# Editing a minibinder against the regulatory protein IclR

The target is the regulatory protein IclR from Desulfovibrionaceae.

Target sequence: MIAIRKRFFKPGKESRALSILEGVHACSRVSQSELGHKAGLSGAMVNKYVRELQDAGVLTLTPVNGKAYAYGLTPDGEQTRRNLLGQFCAEIVQIYSALKESVRAKIEPLREEGLLSLALFGASETCEVVLAALEGTPFRVVAIADNDPAKHGQSFRGHVVVPPQLLEKIPCQAVIITSFGRQDEIYEQLTALAVTKNLQIVRL

Starting binder sequence: MSEEKSSEEKLEERAEKKLEKAINDPDLDEKERKVFRKVLEIWRNGSLGPVKEAAAPYMKAIKEFVERE

Modelled complex:
Amino acid sequence: MIAIRKRFFKPGKESRALSILEGVHACSRVSQSELGHKAGLSGAMVNKYVRELQDAGVLTLTPVNGKAYAYGLTPDGEQTRRNLLGQFCAEIVQIYSALKESVRAKIEPLREEGLLSLALFGASETCEVVLAALEGTPFRVVAIADNDPAKHGQSFRGHVVVPPQLLEKIPCQAVIITSFGRQDEIYEQLTALAVTKNLQIVRL
Amino acid sequence: MSEEKSSEEKLEERAEKKLEKAINDPDLDEKERKVFRKVLEIWRNGSLGPVKEAAAPYMKAIKEFVERE
């Protein structure tokens, strides 16, 4: 099992430092209020983080006209900003790879049982990752379904999105739920179909 | 003076290598390759906003996966 650190996708010191340093990098006259908005911080907490970054030699605060100030990044501050940005980029790749591997692990029992004909329920970004994880495997995606009528008839990665009712007539051996946020709802919706059709339901 | 490769610099080098490995993975589809190439290109000379925009096709799936953990 690969341990993935989630420093930028959960609230934390590194995520907030990156937001502040990026805000200063984009605009030396950025307000403390705007930095707070970007970093998800109150004004008092922004002030605390800014002071910590100043004390670390990362930021400067320079008077402009006696009553206004501009922020600056020191050379160490610019290096810190680039390092945090690189770590954020690496984290995107790491989490995406972990998601793809998690999908492959969840569908592997289907391959072992010879259940290769799949429907995907949820025409979503997660569905796109599942399609990518299936590339080069013997699985066949025979349908993509979604509850949202606005999606019906639309093309999704080479499949026409269908209403769930059509799954009764489509020859699939398993359905993969490709929505993390609606997984329980979709599972309950599919239970009756699974009984009558001898259909496996895969939850991610 | 240290010999340089601070733990932060080592993490940055690992991050770049992971992106390059991901771009060259023969199992990637064309969309995945395009996204990762763009993320790598922006990392070299860019900033946070453009990185988030380049990764947008997968960002919701990534966030939802993290929240399930």
């Amino acid at each position: 099992m690969i341990a993935i650190r989630k420093r930028f996708f959960k609230p934390g010191k590194e995520s907030r430092a990156l937001s502040i340093l990026e805000g200063v990098h984009a605009c030396s006259r950025v307000s403390q209020s705007e930095l707070g908005h970007k970093a998800g911080l109150s004004g008092a907490m922004v002030n605390k983080y800014v002071r910590e970054l100043q004390d670390a030699g990362v930021l400067t605060l320079t008077p402009v006209n006696g009553k206004a100030y501009a922020y600056g990044l020191t050379p160490d501050g610019e290096q810190t900003r680039r390092n945090l940005l690189g770590q954020f980029c690496a984290e995107i790749v790491q989490i995406y790879s972990a998601l793809k591997e998690s999908v492959r692990a969840k569908i592997e029992p289907l391959r072992e049982e010879g259940l290769l004909s799949l429907a995907l329920f949820g025409a979503s970004e997660t569905c796109e990752v599942v399609l990518a994880a299936l590339e080069g495997t013997p699985f066949r995606v025979v349908a993509i379904a979604d509850n949202d009528p606005a999606k019906h008839g639309q093309s999704f990665r080479g499949h026409v999105v269908v209403p769930p009712q059509l799954l009764e007539k489509i020859p699939c051996q398993a359905v993969i739920i490709t929505s993390f946020g609606r997984q329980d709802e979709i599972y309950e919706q599919l239970t009756a179909l699974a009984v009558t059709k001898n259909l496996q339901i895969v939850r991610l | 003076m240290s010999e340089e490769k601070s733990s932060e610099e080592k993490l940055e080098e690992r991050a770049e290598k992971k992106l390059e490995k991901a771009i060259n993975d023969p199992d990637l589809d064309e969309k995945e390759r395009k996204v990762f190439r763009k993320v790598l290109e922006i990392w070299r000379n860019g900033s946070l906003g453009p990185v988030k925009e380049a990764a947008a096709p997968y960002m919701k799936a990534i966030k939802e996966f993290v929240e399930r953990e």

All structures and outcomes here are computed, with each edit's effect inferred from a predicted interface rather than measured.

## Ser47→Trp

The starting design is the first baseline. Its Ser47 sits in a loop, just grazing target Glu22, Arg81 and Leu85. With tryptophan there, the modelled interface deteriorates sharply. The mutant has no reliable placement on the target, so I can only suggest that the indole is too bulky for this turn.

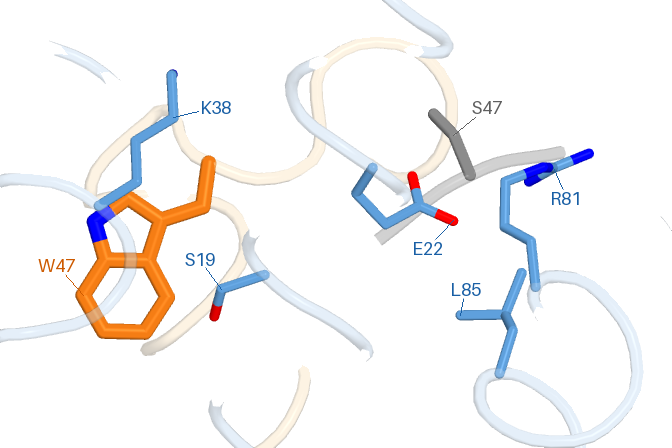
Ser47→Trp laid onto the baseline's pose near target Glu22, Arg81 and Leu85, with the old side chain gray, the new one orange and target residues blue. These views use one predicted model apiece and draw its polar contacts as dashes; some don't hold up in repeat predictions, and the text doesn't count them.

## Ala56→Ile

Binder Ala56, in helix 3, makes only glancing contact with target Glu125. Isoleucine is predicted to be deleterious, and the binding mode becomes uncertain. A β-branched side chain favors a helix less than alanine does, which may contribute.

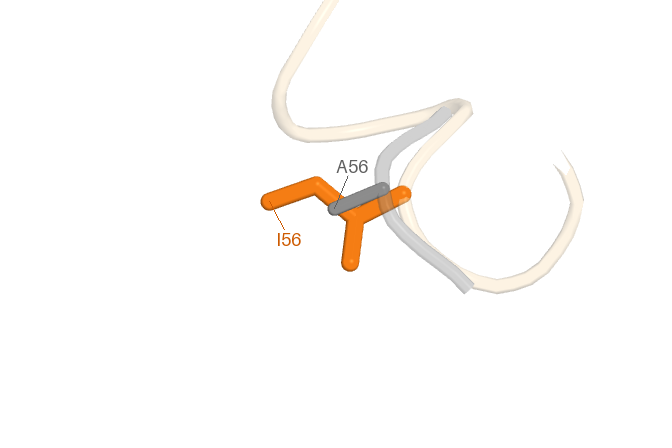
Ala56→Ile, with no target residue close enough to be drawn.

## Glu12→Lys

This edit reverses a charge in binder helix 1, where Glu12 brushes target Gln79, Arg82 and Asn83. The mutant underperforms in silico. Its pose is too doubtful to read, but repulsion between lysine and target Arg82 is plausible.

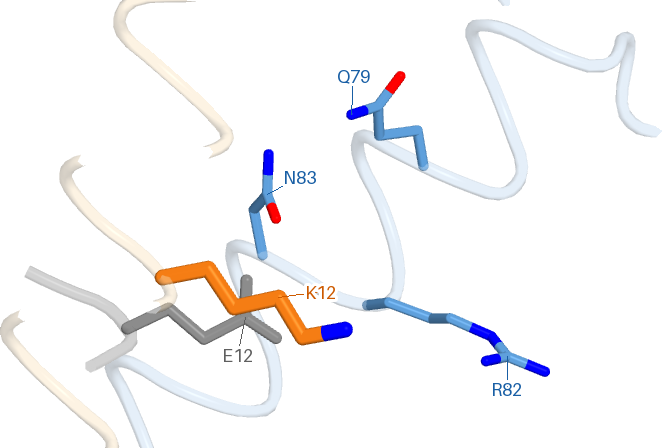
Glu12→Lys beside target Gln79, Arg82 and Asn83.

## Tyr58→Asn

In the loop before binder helix 4, Tyr58 rests against target Tyr96. The modelled interaction gets weaker with asparagine, and no dependable pose emerges. A short amide probably cannot replace the ring's broad contact surface.

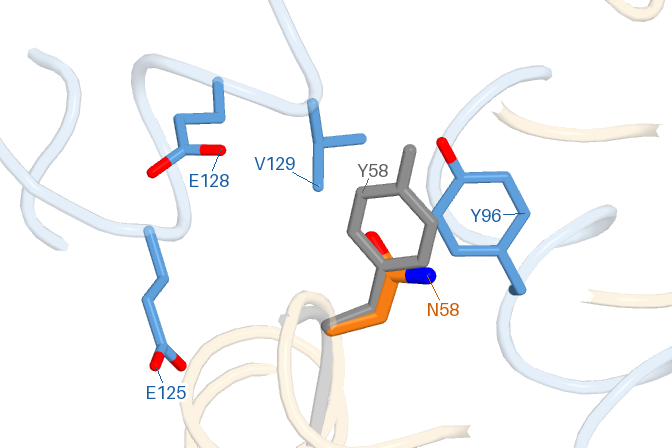
Tyr58→Asn with target Tyr96, Glu125, Glu128 and Val129.

## Glu32→Ile

Glu32, in binder helix 2, lies against target Tyr96, hydrogen-bonds to it and forms a salt bridge with target Lys100. Isoleucine is expected to reduce affinity greatly. The complex is no longer well defined, presumably because a hydrocarbon side chain can make neither polar interaction.

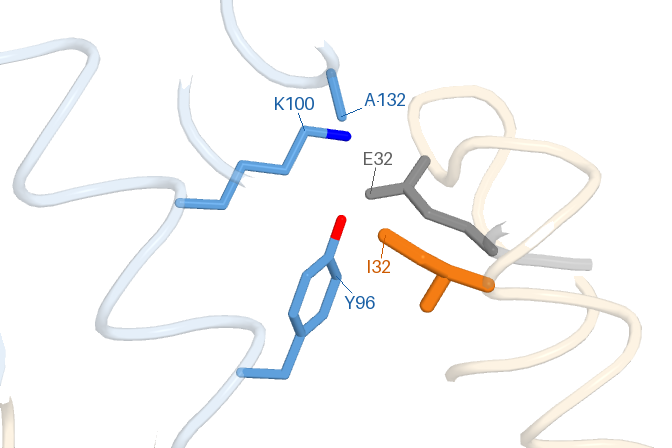
Glu32→Ile with target Tyr96, Lys100 and Ala132.

## Gly46→Tyr

The binder's loop residue Gly46 sits at the fringe of target Arg81 and Leu85. This mutant underperforms the baseline in silico and cannot be positioned with any certainty. The turn may need glycine's backbone freedom, or simply lack room for a ring.

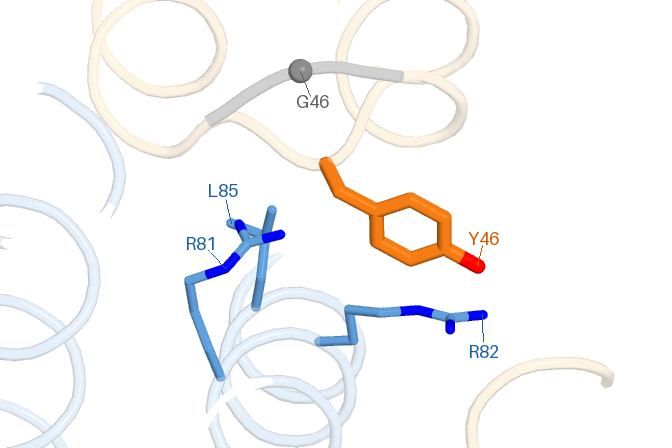
Gly46→Tyr near target Arg81, Arg82 and Leu85.

## Ser47→Pro

Here proline replaces the binder serine that skims target Glu22, Arg81 and Leu85. The edit is predicted to be strongly deleterious, again without a trustworthy pose. Taken with the tryptophan result, this suggests that the loop needs a small, unconstrained residue, though serine itself contacts little.

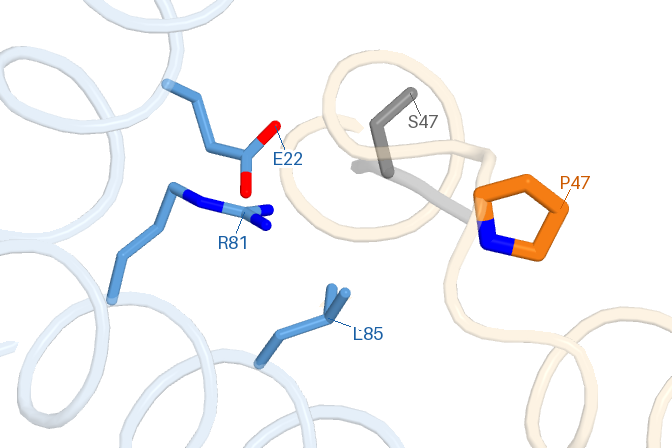
Ser47→Pro laid onto the baseline's pose, with target Glu22, Arg81 and Leu85.

## Arg68→Tyr

Near the end of binder helix 4, Arg68 leans on target Phe180 and hydrogen-bonds to the backbone of target Leu204. The modelled interface improves with tyrosine, and this mutant becomes the baseline. Tyr68 makes the same two contacts, so no new partner explains the gain. My guess is that a rigid aromatic ring suits Phe180 better than a flexible, charged chain.

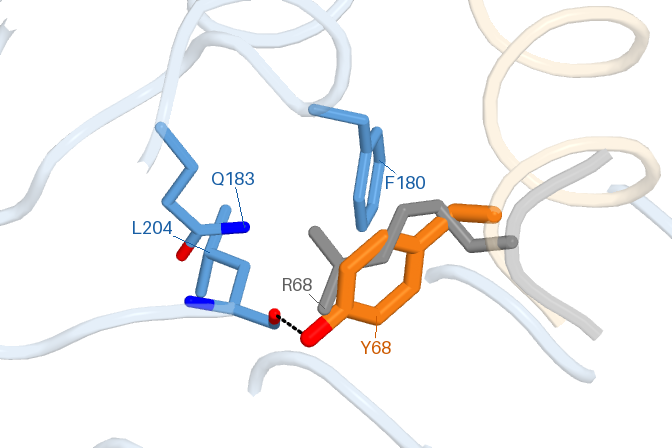
Arg68→Tyr with target Phe180, Gln183 and Leu204.

## Asp27→Arg

Asp27, in the loop between binder helices 1 and 2, makes a backbone hydrogen bond to target Lys100. With arginine, the modelled interaction gets much stronger, and the edit is carried forward.

Arg27 keeps that bond and lies along target Ser97 and Glu101. Binder Ile23 and Leu28 also come against target Val93 and Tyr96, respectively, although binder Lys31 loses its salt bridge to target Glu128. A long, positive side chain probably suits Glu101 better than an acid does and helps seat the whole loop.

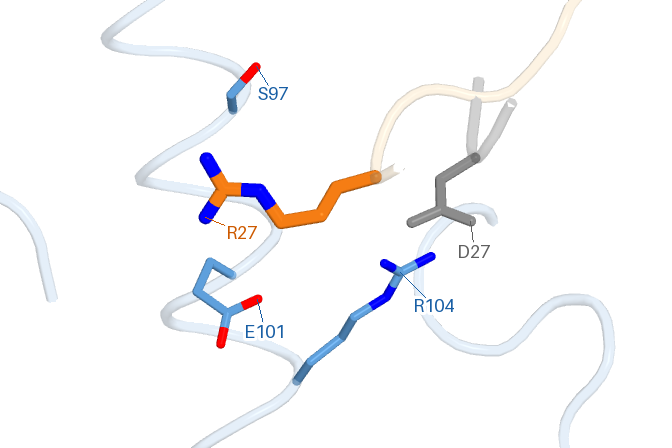
Asp27→Arg with target Ser97, Glu101 and Arg104.

## Lys31→Glu

Lys31, in binder helix 2, sits near a like charge, target Arg157. Reversing the binder's charge is expected to reduce affinity. Glu31 does form a salt bridge with Arg157, so the contacts leave the loss unexplained. An added ion pair is no guarantee of a better interface.

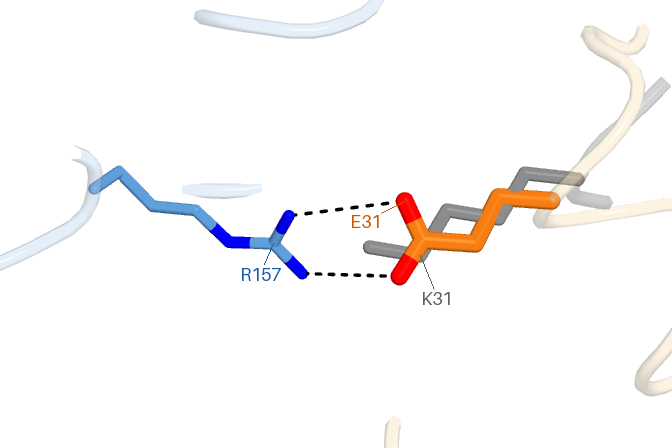
Lys31→Glu beside target Arg157.

## Glu32→Ser

Binder Glu32 now lies against both target Tyr96 and Lys100, with its hydrogen bond and salt bridge intact. The serine mutant underperforms by a wide margin in silico.

Ser32 still touches and hydrogen-bonds to Tyr96, but loses Lys100. Binder Ile23 and Arg27 also slip from target Val93 and Glu101, while binder Ala61 gains target Thr126. Neither serine nor isoleucine can pair with Lys100, so the carboxylate is probably what this position needs.

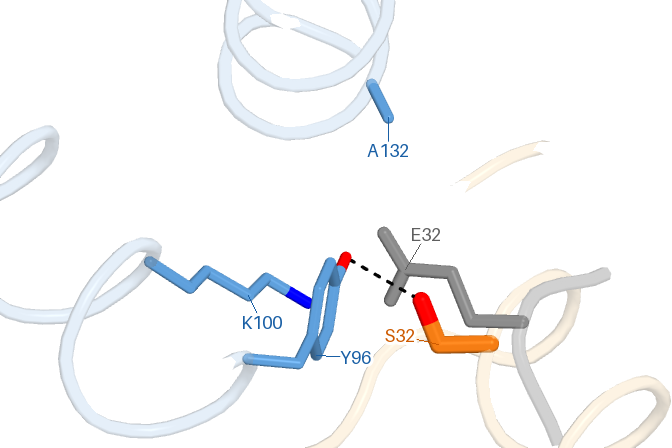
Glu32→Ser with target Tyr96, Lys100 and Ala132.

## Val51→Ser

Val51, in binder helix 3, nestles among target Leu85, Phe88 and Cys89. The modelled interaction gets far weaker with serine, which holds no lasting contact with the target.

Its neighbors rearrange too: binder Trp43 leaves target Cys89 for Arg82, and binder Gly46 and Leu48 lose backbone hydrogen bonds to target Arg81 and Glu22. A small hydroxyl likely leaves this hydrophobic patch underfilled and unsettles the surrounding structure.

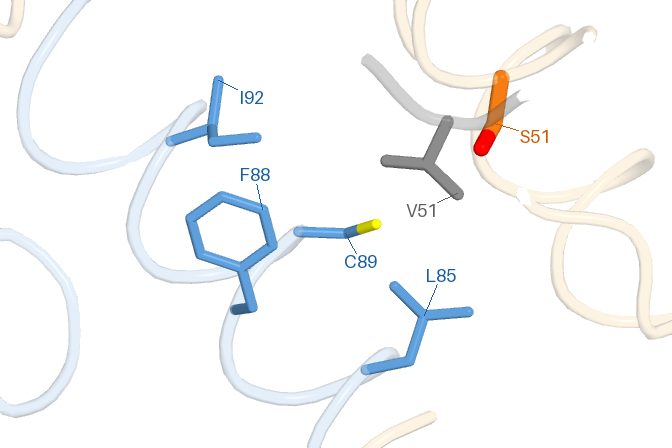
Val51→Ser with target Leu85, Phe88, Cys89 and Ile92.

## Arg27→Lys

Lysine preserves the charge of binder Arg27, which runs along target Ser97 and Glu101 and makes the backbone bond to Lys100. The edit is predicted to be deleterious. Lys27 retains that bond and forms a salt bridge with Glu101, but loses the close side-chain packing. Charge alone seems insufficient, and arginine's broad guanidinium group may cover this surface better.

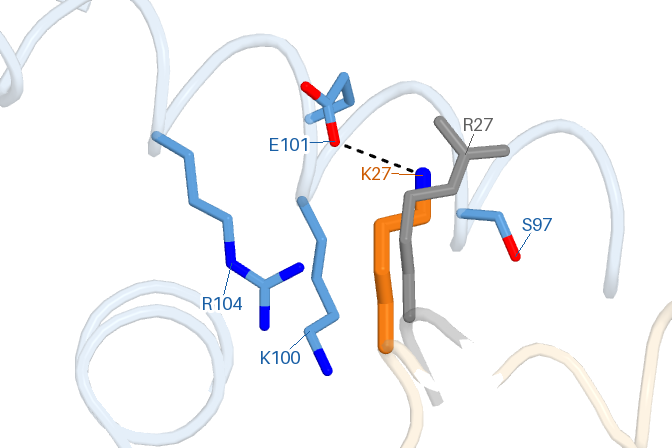
Arg27→Lys with target Ser97, Lys100, Glu101 and Arg104.

## Arg27→Tyr

This mutant puts a ring where binder Arg27 meets target Ser97, Lys100 and Glu101. The modelled interface deteriorates markedly. Tyr27 finds no consistent partner, and binder Ile23 loses target Val93. Alongside aspartate and lysine, this suggests that the site wants arginine's combination of reach, flat surface and positive charge.

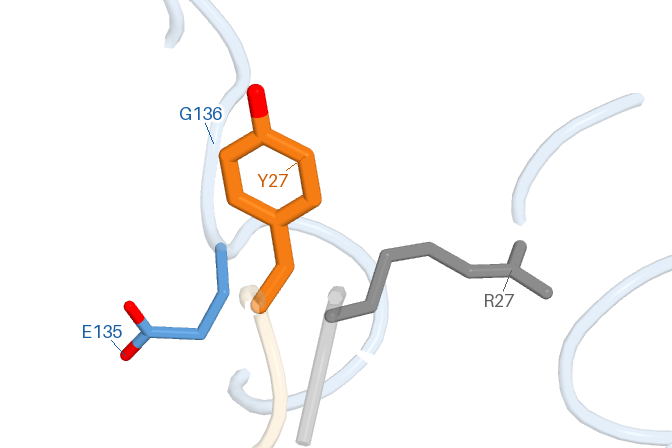
Arg27→Tyr with the previous binder laid onto the new pose, showing target Glu135 and Gly136.

## Ala15→Ile

In the current baseline, Ala15 of binder helix 1 scarcely reaches target Asn83. Isoleucine is expected to enhance affinity, and this mutant takes over as the baseline.

Ile15 fits against target Asn83, Gly86 and Gln87. Binder Leu11 now contacts Asn83 too, and binder Glu8 makes a backbone hydrogen bond to it. Gly86 has no side chain, so it probably leaves a hollow in the target helix that isoleucine fills better than alanine.

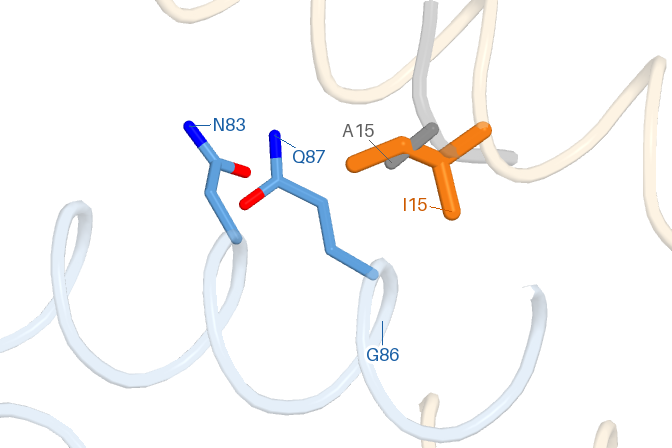
Ala15→Ile with target Asn83, Gly86 and Gln87.

## Trp43→Tyr

Trp43, in binder helix 2, covers target Leu85, Gly86 and Cys89 and hydrogen-bonds to the backbone of target Arg82. Tyrosine is predicted to be highly deleterious.

Tyr43 contacts the same three residues but loses the hydrogen bond. New contacts from binder Leu48 to target Leu18 and from binder Glu69 to target Lys6 do not compensate. The indole likely matters because it offers both a large face and a well-placed NH donor.

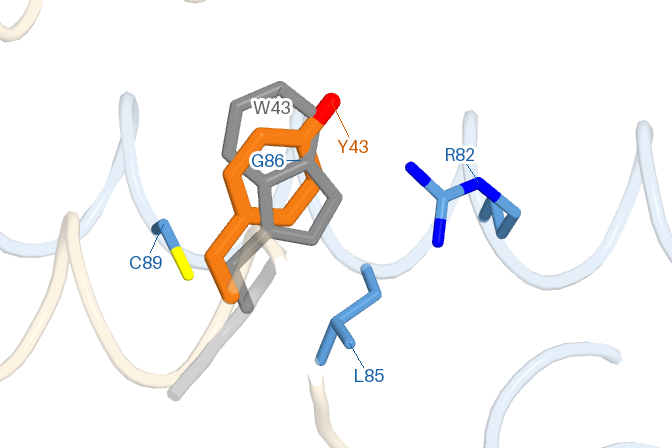
Trp43→Tyr with target Arg82, Leu85, Gly86 and Cys89.

## Met59→Leu

At the start of binder helix 4, Met59 sits against target Phe9 and Ile92. Leucine is predicted to be neutral, so the baseline keeps methionine. Leu59 retains both contacts, while binder Leu19 gains target Val93 and binder Ala61 loses a backbone hydrogen bond to target Glu125. Either hydrophobic side chain appears adequate here.

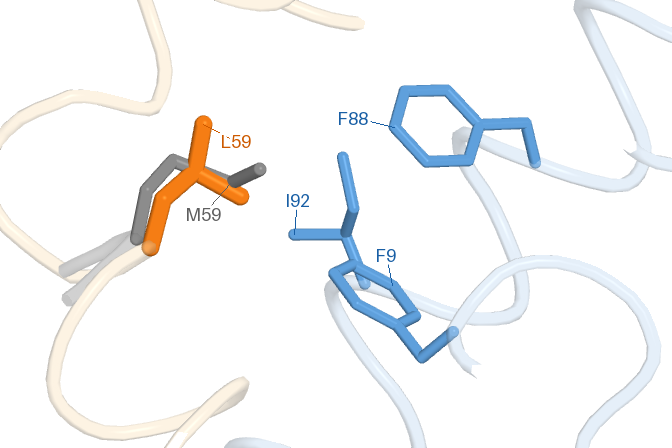
Met59→Leu with target Phe9, Phe88 and Ile92.

## Asp29→Thr

The binder's loop residue Asp29 lies close to another acid, target Glu135. Threonine leaves the modelled interaction essentially unchanged and is not carried forward. Thr29 removes the like-charge pairing and touches target Ala132 and Glu135, with small shifts in contacts elsewhere. The repulsion may have cost little, perhaps because water screens it.

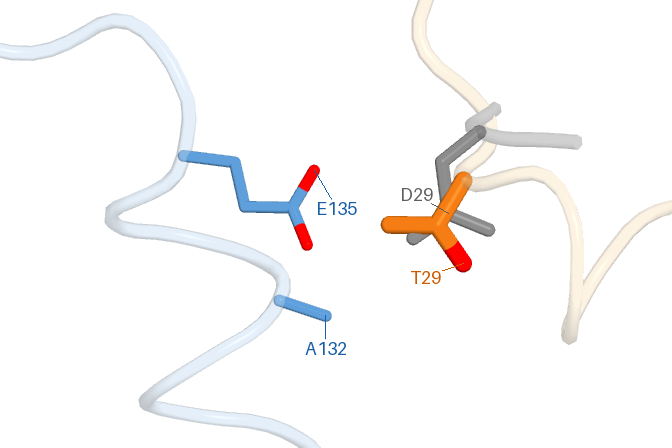
Asp29→Thr with target Ala132 and Glu135.

## Ala15→Ile + Asp27→Arg + Arg68→Tyr

The best design carries these three edits. It far outperforms the starting design in silico, and its interface is predicted with confidence. In this model, binder Arg27 forms a salt bridge with target Glu101, and binder Tyr68 keeps its contact with target Phe180 but not the hydrogen bond to Leu204.

Final binder sequence: MSEEKSSEEKLEERIEKKLEKAINDPRLDEKERKVFRKVLEIWRNGSLGPVKEAAAPYMKAIKEFVEYE

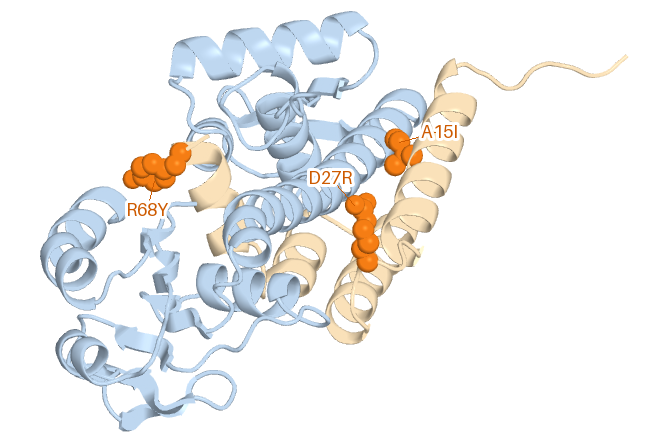
The whole final complex, with the target pale blue, the binder pale orange and side chains that differ from the start as orange spheres.

## What this target wants from a binder

The predictions favor hydrophobic coverage of the target helix running through Leu85, Phe88, Cys89, Ile92 and Tyr96. On the binder, that means tryptophan at 43, with its hydrogen bond to the target backbone, a nonpolar residue such as valine at 51, and a ring at 58. Isoleucine is favored over alanine at 15, opposite target Gly86, and tyrosine over arginine at 68, against target Phe180. Position 59 accepts methionine or leucine. Binder Leu48, Phe36, Ile62, Phe65 and Val66 also make extensive modelled contacts, but were not varied.

The favored polar contacts are specific: glutamate at binder position 32 for target Tyr96 and Lys100, and arginine at 27 for target Glu101, where even lysine falls short.

The predictions argue against bulky or constraining replacements for binder Gly46 and Ser47, isoleucine at 56 and lysine at 12. They also discourage editing on charge alone, since relieving like-charge pairs is predicted to be neutral at binder position 29 and deleterious at 31.